The surface this nanobody covered on its target, a nucleotidyltransferase family protein from Polaribacter, was a patchwork of loops, strands and helices, with hydrophobic side chains lying among charged ones. All three of the binder's CDR loops reached it. Every complex described here was modeled, and every binding outcome is a prediction rather than a measurement.

Target sequence: MSKIAIVILAAGKSQRMGFAKQIIKINNEPLLKITLDKIESISDDTYCVLGANKDLILEEIHFNNTVVIDNLNYEKGLSSSISTCIEFFEKKNLNYDGVLFVLGDQPAIENEYFSSIINTFNEHKTKIIATNYDGKAGVPALFPKSFFKELKIIKGDKGAREILKNKPKSIIFESFKTNLVDIDTRKDLIDYNK

Starting nanobody: QVQLQESGGGLEQAGDSLRLSCAASGLLLGVLASGWFRQAPGKEREFVAYIFTSGGDTYYTNSVKGRFTISRDNAKNTVYLQMNSLKPEDTAVYYCARILSEGPYLGDDYDDYWGQGTQVTVSS

The predicted pose of the binder on its target:
Amino acid sequence: MSKIAIVILAAGKSQRMGFAKQIIKINNEPLLKITLDKIESISDDTYCVLGANKDLILEEIHFNNTVVIDNLNYEKGLSSSISTCIEFFEKKNLNYDGVLFVLGDQPAIENEYFSSIINTFNEHKTKIIATNYDGKAGVPALFPKSFFKELKIIKGDKGAREILKNKPKSIIFESFKTNLVDIDTRKDLIDYNK
Amino acid sequence: QVQLQESGGGLEQAGDSLRLSCAASGLLLGVLASGWFRQAPGKEREFVAYIFTSGGDTYYTNSVKGRFTISRDNAKNTVYLQMNSLKPEDTAVYYCARILSEGPYLGDDYDDYWGQGTQVTVSS
Repeated sequence: MSKIAIVILAAGKSQRMGFAKQIIKINNEPLLKITLDKIESISDDTYCVLGANKDLILEEIHFNNTVVIDNLNYEKGLSSSISTCIEFFEKKNLNYDGVLFVLGDQPAIENEYFSSIINTFNEHKTKIIATNYDGKAGVPALFPKSFFKELKIIKGDKGAREILKNKPKSIIFESFKTNLVDIDTRKDLIDYNK
Repeated sequence: QVQLQESGGGLEQAGDSLRLSCAASGLLLGVLASGWFRQAPGKEREFVAYIFTSGGDTYYTNSVKGRFTISRDNAKNTVYLQMNSLKPEDTAVYYCARILSEGPYLGDDYDDYWGQGTQVTVSS
């Protein structure tokens, strides 16, 4: 079975919302902690990339076995968080077969979905396993090790999206259903891809 | 082709109530929160209220807390702003929004959805 790192991307400033969304309470739980608990329930190889709000987040949220990666370059955007993560693995001699990126602000996605992506990757170890957003590939997304060099050097505001957009033959959409539609208006996301 | 349509604006007197509606059409994916913003003449657009998709928690700017209530009807894909005890200072164009998760496609593009706006005018 493949050795997979699960990485929460949470270094952003939340500037368009006007507050540090990572620590706002959803049903009395900090937003980021909802996802953190889910990934910790399925793996010990868990990481969280922090940046802009790191000190505030560390005051409010306890990162049990999850390793915090500090992105000092968070102002350079999401691509800097991804490259910082890959550089961290290299510097620490962490030899993963793939990395599953997840967002810290998608609390409706359940831990079975993350496990399902990992299982799909074990059957297709050269493919990116991505979540289907009405035909667009997005997170949660698992990148095989063969993409780590490209992930490390990608720059600019488009980030790893260019890999997802421009390499459709390298992508399998995860077929396991997940709640990406607003809970109150949702239809099954997987079904709209027929 | 998500589209947001506000309705319910108009002319009211101070102390009156008004209810704004914002119906969405199309498929909404990755919505973190629904909200209302307002822009008074000569001022910048300001946050009024949010309602979060998960859990339904609500947040308000201080000047409307206790007077305004945000809610939603999920069957109609509609978000409401109940505005009680209106003041002349509430006069503005009100915009609804659907605020998306940050970076679902692993890029810095954020394509939040915005309505066209509805005018609310409160006279003394």

Residues are numbered sequentially along each chain, not by an antibody scheme. Each variant was made from the current lead, initially the starting nanobody, and compared with it.

## Position 104

The first mutation was proline 104 to alanine, in CDR3. The proline had rested against the target's Leu103 and Tyr133 and made a backbone hydrogen bond with Val139. The change decreased predicted affinity, and the variant could not be placed reliably. Proline's ring may have both supplied contact and held the loop in shape.

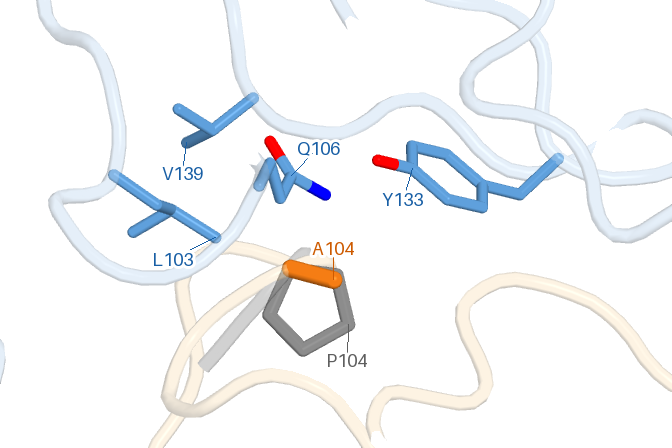
Proline 104 to alanine near the target's Leu103, Tyr133 and Val139, with the old side chain gray, the new one orange and target residues blue. The close-ups each come from a single predicted structure, whose polar contacts are dashed; some don't hold up in repeat predictions, and the text doesn't count them.

## Position 27

In CDR1, leucine 27 to arginine replaced a residue lying against the target's Asp134. Predicted recognition was about equal to that of the current lead, which stayed. The arginine formed a salt bridge with Asp134, and the binder's Leu28 gained a backbone bond to the target's Asp182. The salt bridge may only have repaid the cost of taking its charges out of water.

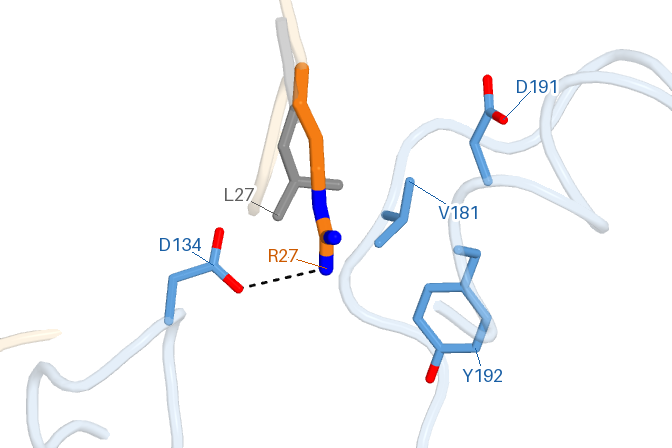
Leucine 27 to arginine beside the target's Asp134, Val181 and Tyr192.

## Position 102

Glutamate 102 to leucine removed a CDR3 charge that paired with the target's Lys21 but also sat close to the like-charged Asp105. Modeled binding was on par with the current lead, and the mutation was not kept. The pose shifted, with leucine touching the target's Leu103 and Asp105 and retaining a backbone bond to the latter. Losing an attraction and a repulsion together may have evened out.

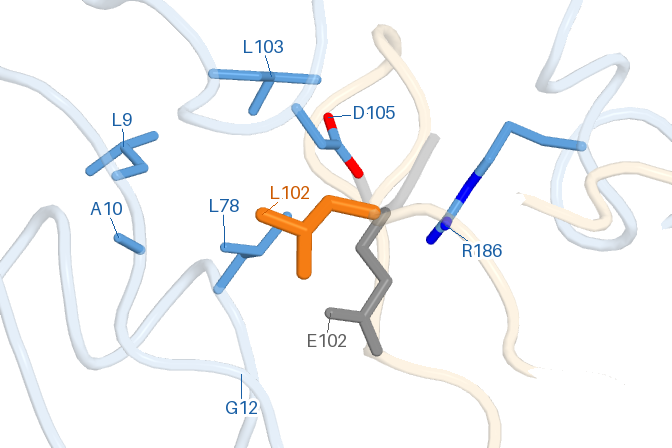
Glutamate 102 to leucine near the target's Leu9, Leu103 and Asp105.

## Positions 50, 54, 57 and 104

This variant combined tyrosine 50 to lysine, serine 54 to aspartate, aspartate 57 to leucine and proline 104 to tyrosine. In CDR2, Tyr50 had covered the target's Met17 and Phe19, Ser54 had grazed Ile26 and Pro107, and Asp57 had bonded to the backbone of Asn27. According to the prediction, the binder became far worse at holding the target, with no dependable pose. Replacing Pro104 again was one plausible cause among several.

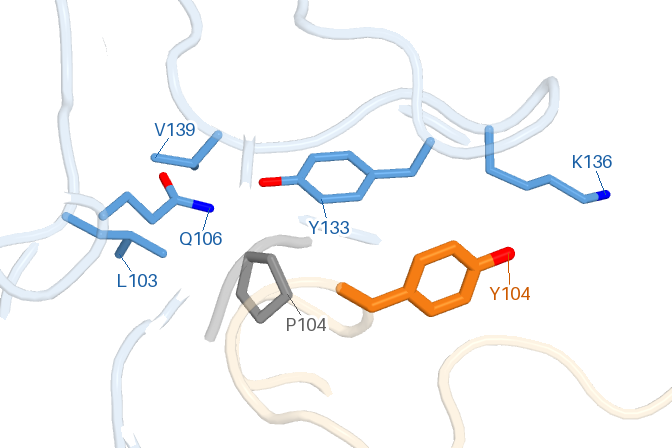
Proline 104 to tyrosine among the target's Leu103, Tyr133 and Val139.

## Position 105

Tyrosine 105 to lysine changed a CDR3 ring that leaned on the target's Tyr133 and Lys136. Predicted affinity fell sharply, and no trustworthy complex emerged. Lysine probably gave up the ring's broad contact while putting a positive charge beside another.

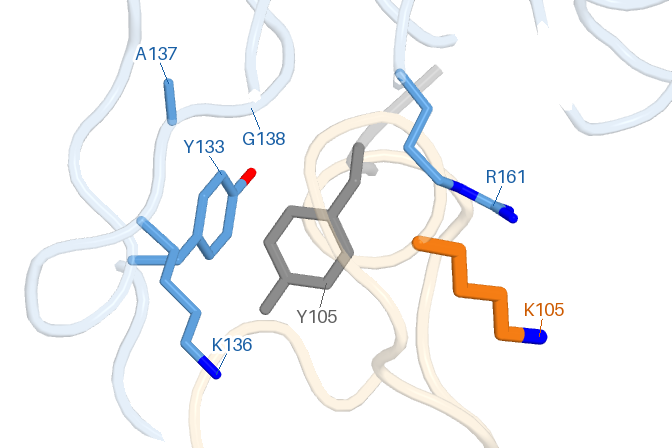
Tyrosine 105 to lysine near the target's Tyr133, Lys136 and Arg161.

## Positions 30, 52, 102 and 110

Next came glycine 30 to isoleucine, phenylalanine 52 to serine, glutamate 102 to tryptophan and tyrosine 110 to glutamine. Gly30 had made a backbone bond with the target's Leu180, Phe52 had filled a hydrophobic patch around Phe19, Glu102 had paired with Lys21, and Tyr110 had touched Arg16. Modeled recognition was far poorer than in the current lead, and the pose was uncertain. Stripping the ring from Phe52 looked costly, though its effect was not isolated.

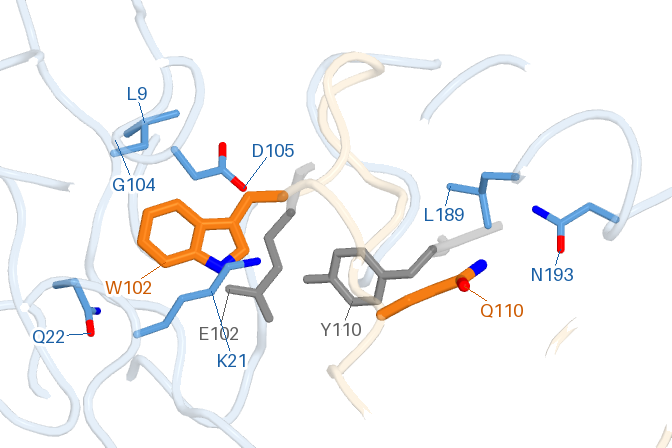
Glutamate 102 to tryptophan and tyrosine 110 to glutamine, with the target's Leu9, Lys21 and Asp105.

## Positions 50, 55, 102 and 107

Tyrosine 50 to arginine, glycine 55 to arginine, glutamate 102 to alanine and glycine 107 to leucine were made together. Tyr50 had covered the target's Met17 and Glu102 had paired with Lys21, while Gly55 only brushed Ile26 and Asn27, and Gly107 brushed Leu78 and Arg161. Predicted binding was far worse, with no reliable placement. A charge on hydrophobic surface or crowding at either glycine could have been responsible.

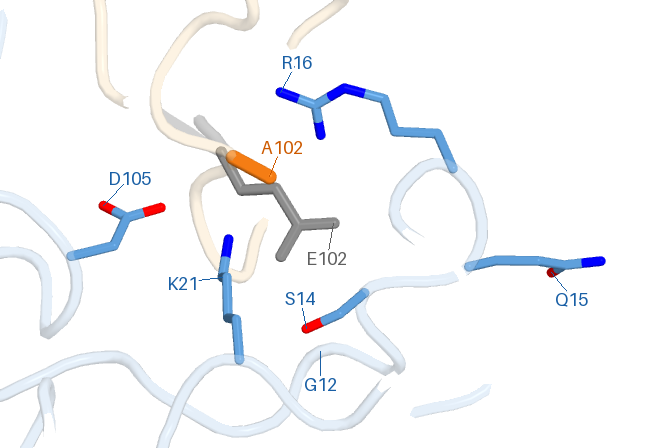
Glutamate 102 to alanine, laid onto the earlier pose near the target's Arg16, Lys21 and Asp105.

## Position 54

Serine 54 to tyrosine enlarged a CDR2 residue that had only skimmed the target's Ile26 and Pro107. The prediction made this binder better at holding the target, and it became the current lead. The tyrosine settled against the target's Ile26, Ile34, Pro107 and Ala108, while the binder's framework residue Asn74 picked up Ile183. The ring probably buried a nonpolar patch that serine was too short to cover.

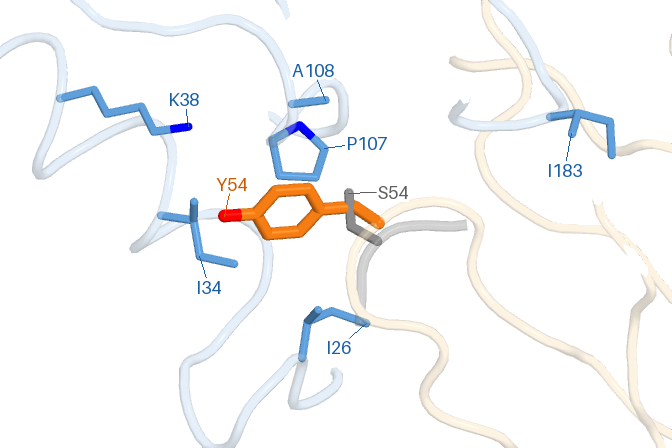
Serine 54 to tyrosine among the target's Ile26, Ile34, Pro107 and Ala108.

## Positions 27, 55, 57 and 106

With Tyr54 in place, the next variant carried leucine 27 to isoleucine, glycine 55 to arginine, aspartate 57 to glycine and leucine 106 to glutamate. Leu27 had touched the target's Asp134, and Gly55 and Asp57 had lain by Ile26 and Asn27. Leu106, in CDR3, had occupied a hydrophobic pocket including Leu78, Ile82, Val139, Phe143 and Leu164. The mutations greatly decreased predicted affinity and left the pose unresolved. Burying a carboxylate in that pocket would be expensive, although the other changes may have contributed.

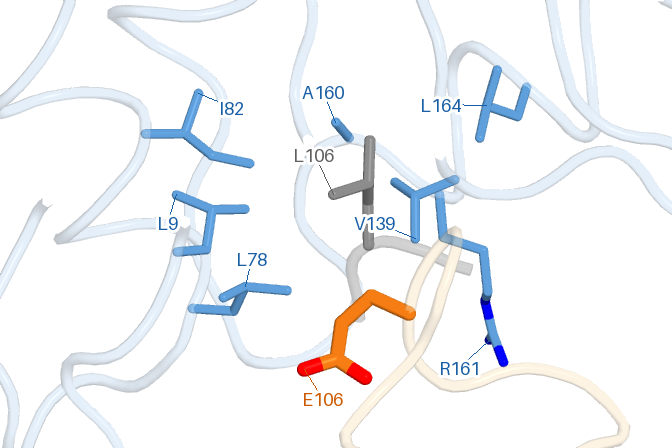
Leucine 106 to glutamate, laid onto the earlier pose among the target's Leu78, Ile82, Val139 and Leu164.

## Positions 27, 98, 106 and 107

This set comprised leucine 27 to threonine, arginine 98 to phenylalanine, leucine 106 to aspartate and glycine 107 to asparagine. In the current lead, Leu27 met the target's Asp134, Arg98 of CDR3 formed a salt bridge with Asp182, and Leu106 filled its pocket, with Gly107 at the rim. Computed recognition was far poorer. The pose moved and all the new residues made only glancing contact, with Asp106 out by the target's Lys136 and Arg161. That fitted a pocket unwilling to accept charge, without proving it the cause.

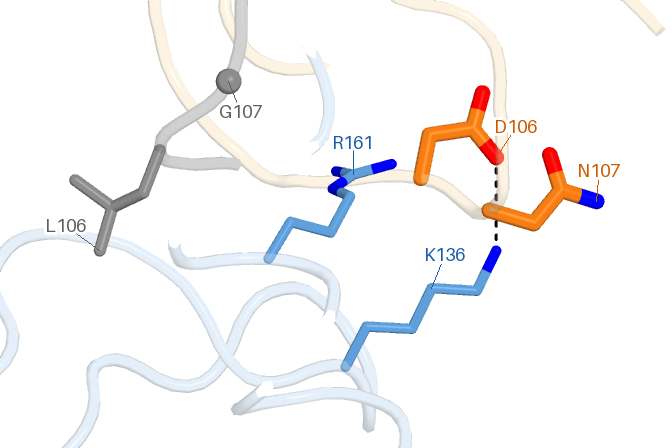
Leucine 106 to aspartate and glycine 107 to asparagine near the target's Lys136 and Arg161, with the old binder laid onto the new pose.

## Position 28

Leucine 28 to isoleucine altered a CDR1 residue that lay against the target's Asp182 and shared a backbone bond with it. Predicted binding was level with the current lead, which was retained. Isoleucine scarcely reached Asp182, and the binder's Leu27 lost touch with the target's Asp134, so those contacts apparently counted for little here.

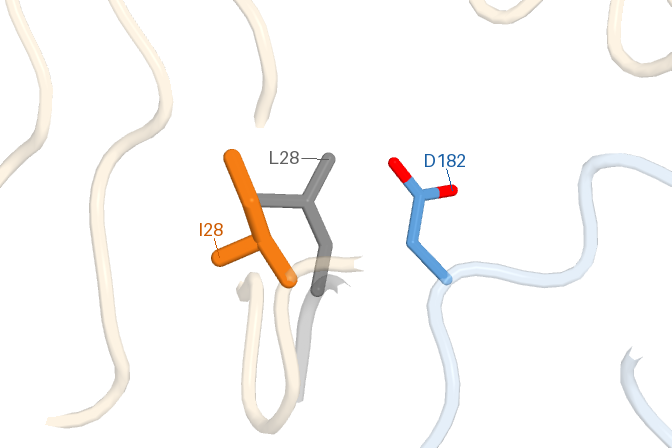
Leucine 28 to isoleucine beside the target's Asp182.

## Position 112

Aspartate 112 to tyrosine replaced a CDR3 residue salt-bridged to the target's Arg16. By the prediction, the binder held the target far less well, and its position became doubtful. The charge pair may have secured this end of the loop in a way a bulky, neutral ring could not.

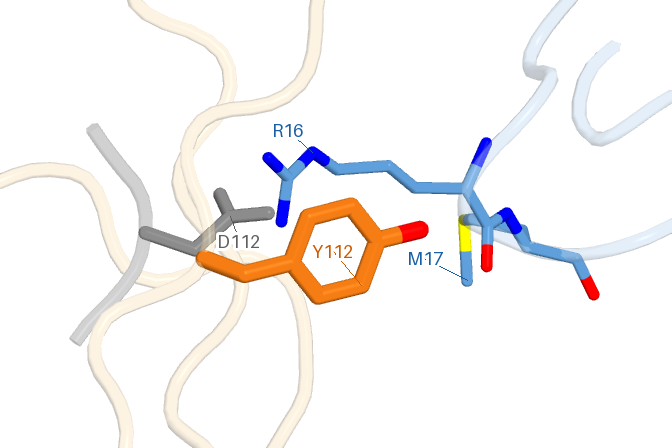
Aspartate 112 to tyrosine, laid onto the earlier pose by the target's Arg16 and Met17.

## Position 32

Leucine 32 to alanine trimmed a CDR1 side chain nestled against the target's Met17, Leu31 and Asp105. The change sharply lowered predicted affinity, and no convincing complex was found. A lone methyl group probably left a gap where leucine had fitted.

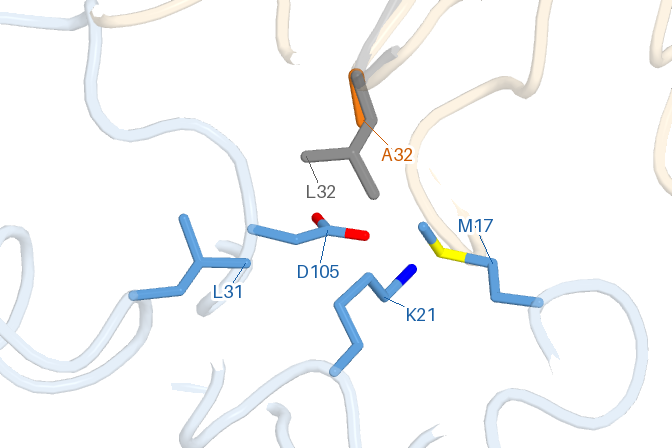
Leucine 32 to alanine near the target's Met17, Leu31 and Asp105.

## Positions 27, 28, 29 and 30

A stretch of CDR1 was rewritten with leucine 27 to arginine, leucine 28 to isoleucine, leucine 29 to phenylalanine and glycine 30 to leucine. Leu27 had touched the target's Asp134, and Leu29 had covered Tyr133, Asp134, Leu180 and Val181. Leu28 and Gly30 had made backbone bonds with Asp182 and Leu180, respectively. Predicted recognition improved, and this variant became the current lead.

Arg27 now formed salt bridges with the target's Asp134 and Asp184, Phe29 covered the same residues as its predecessor, and Leu30 added contact with Gln106, Tyr133 and Leu180. The loop's backbone bonded along the target's Leu180, Asp182, Ile183 and Thr185, much as one strand pairs with another. Since Arg27 and Ile28 had each been neutral alone, the gain probably came from Phe29, Leu30 or the combination.

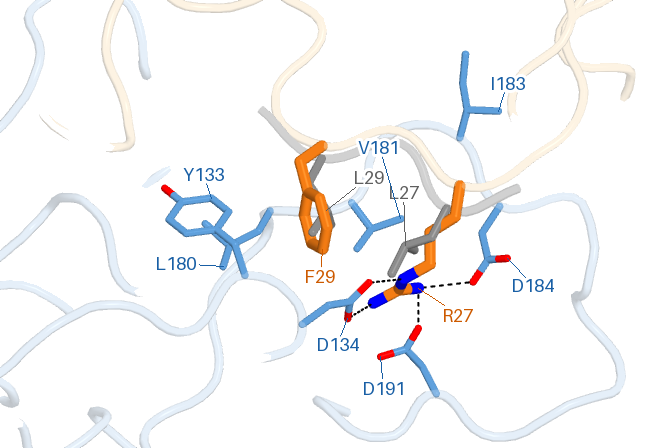
Leucine 29 to phenylalanine and leucine 27 to arginine by the target's Tyr133, Asp134, Leu180, Val181 and Asp184.

## Position 107

Glycine 107 to alanine added a methyl group where CDR3 passed lightly over the target's Leu78 and Arg161. Modeled binding was far worse than that of the current lead. Alanine pressed against Arg161, while the binder's distant Ala24 and Gly26 lost their contacts with the target's Ile183 and Thr185. The contacts did not readily explain so large a drop, but the loop may have needed a backbone shape that favors glycine.

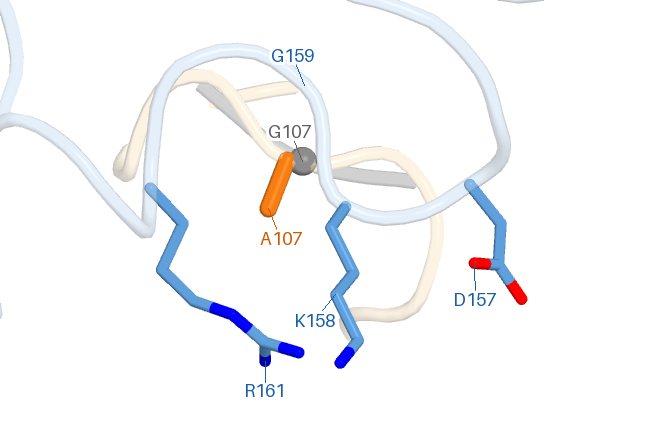
Glycine 107 to alanine near the target's Asp157, Gly159 and Arg161.

## Position 27 again

Arginine 27 to tryptophan replaced the residue bridging the target's Asp134 and Asp184. According to the prediction, it made the binder worse at holding the target. The ring lay against the target's Ile183 and Tyr192 instead, and both the salt bridges and the bonds from the binder's Gly26 to Thr185 disappeared. In the rebuilt loop, charge pairing seemed worth more than extra bulk.

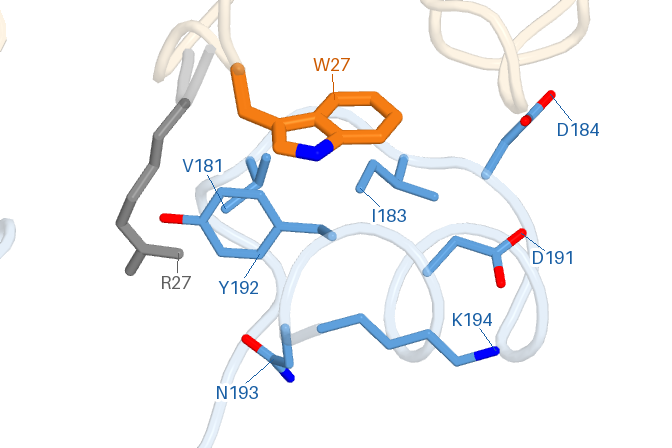
Arginine 27 to tryptophan near the target's Ile183, Asp184 and Tyr192.

## Position 52

Phenylalanine 52 to leucine changed the CDR2 residue spanning the target's Met17, Phe19, Ile24 and Ile26. Predicted affinity dropped steeply, and the model gave no secure pose. Hydrophobicity alone was apparently insufficient, perhaps because the patch needed a broad, flat ring.

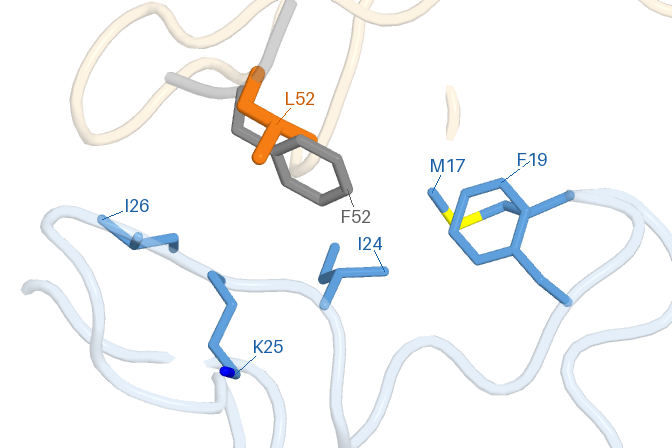
Phenylalanine 52 to leucine among the target's Met17, Phe19, Ile24 and Ile26.

## Positions 29, 30, 104 and 107

This variant joined phenylalanine 29 to serine, leucine 30 to glycine, proline 104 to serine and glycine 107 to phenylalanine. Phe29 and Leu30 had covered the target's Tyr133 and Leu180, Pro104 had met Leu103 and Val139, and Gly107 had skirted Arg161. Predicted recognition was far poorer, with no credible placement. The variant shed hydrophobic contact in CDR1 and altered CDR3 positions already sensitive to alanine, so several causes were plausible.

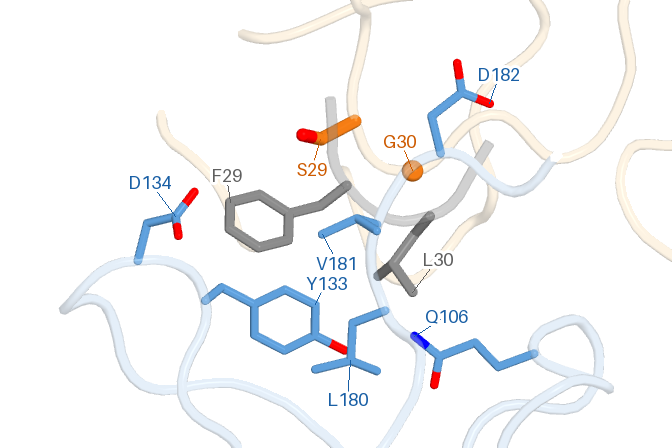
Phenylalanine 29 to serine and leucine 30 to glycine near the target's Gln106, Tyr133, Leu180 and Val181.

## What the predictions favored

The best design carried Arg27, Ile28, Phe29, Leu30 and Tyr54. It was predicted to bind far better than the starting nanobody, and its interface was modeled with confidence.

Final nanobody: QVQLQESGGGLEQAGDSLRLSCAASGRIFLVLASGWFRQAPGKEREFVAYIFTYGGDTYYTNSVKGRFTISRDNAKNTVYLQMNSLKPEDTAVYYCARILSEGPYLGDDYDDYWGQGTQVTVSS

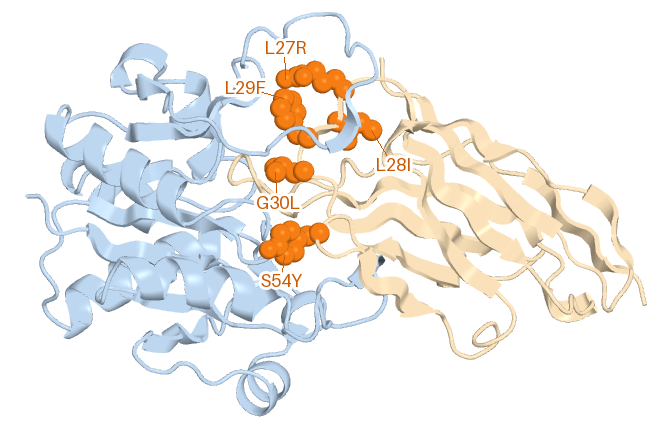
The final complex, with the target pale blue, the binder pale orange and side chains that differ from the start as orange spheres.

The predictions favored aromatic rings at binder positions 52 and 54, over the target's hydrophobic surface around Phe19, Ile26 and Ile34, and at 105, against Tyr133 and Lys136. They favored leucine at 32, beside Met17, and probably at 106, in the pocket lined by Leu78, Ile82 and Val139. In CDR1, the preferred arrangement ran the backbone along the target's Leu180 to Thr185, with large nonpolar side chains at 29 and 30.

The charges worth keeping were the binder's Asp112, facing the target's Arg16, and Arg27 in the rebuilt loop, facing Asp134 and Asp184. Binder positions 28 and 102 had some latitude. The models argued against replacing Pro104 or Gly107 and against shrinking the hydrophobic residues at 32 and 52. Less firmly, because those mutations came only in groups, they also argued against placing a charge at 50 or 106.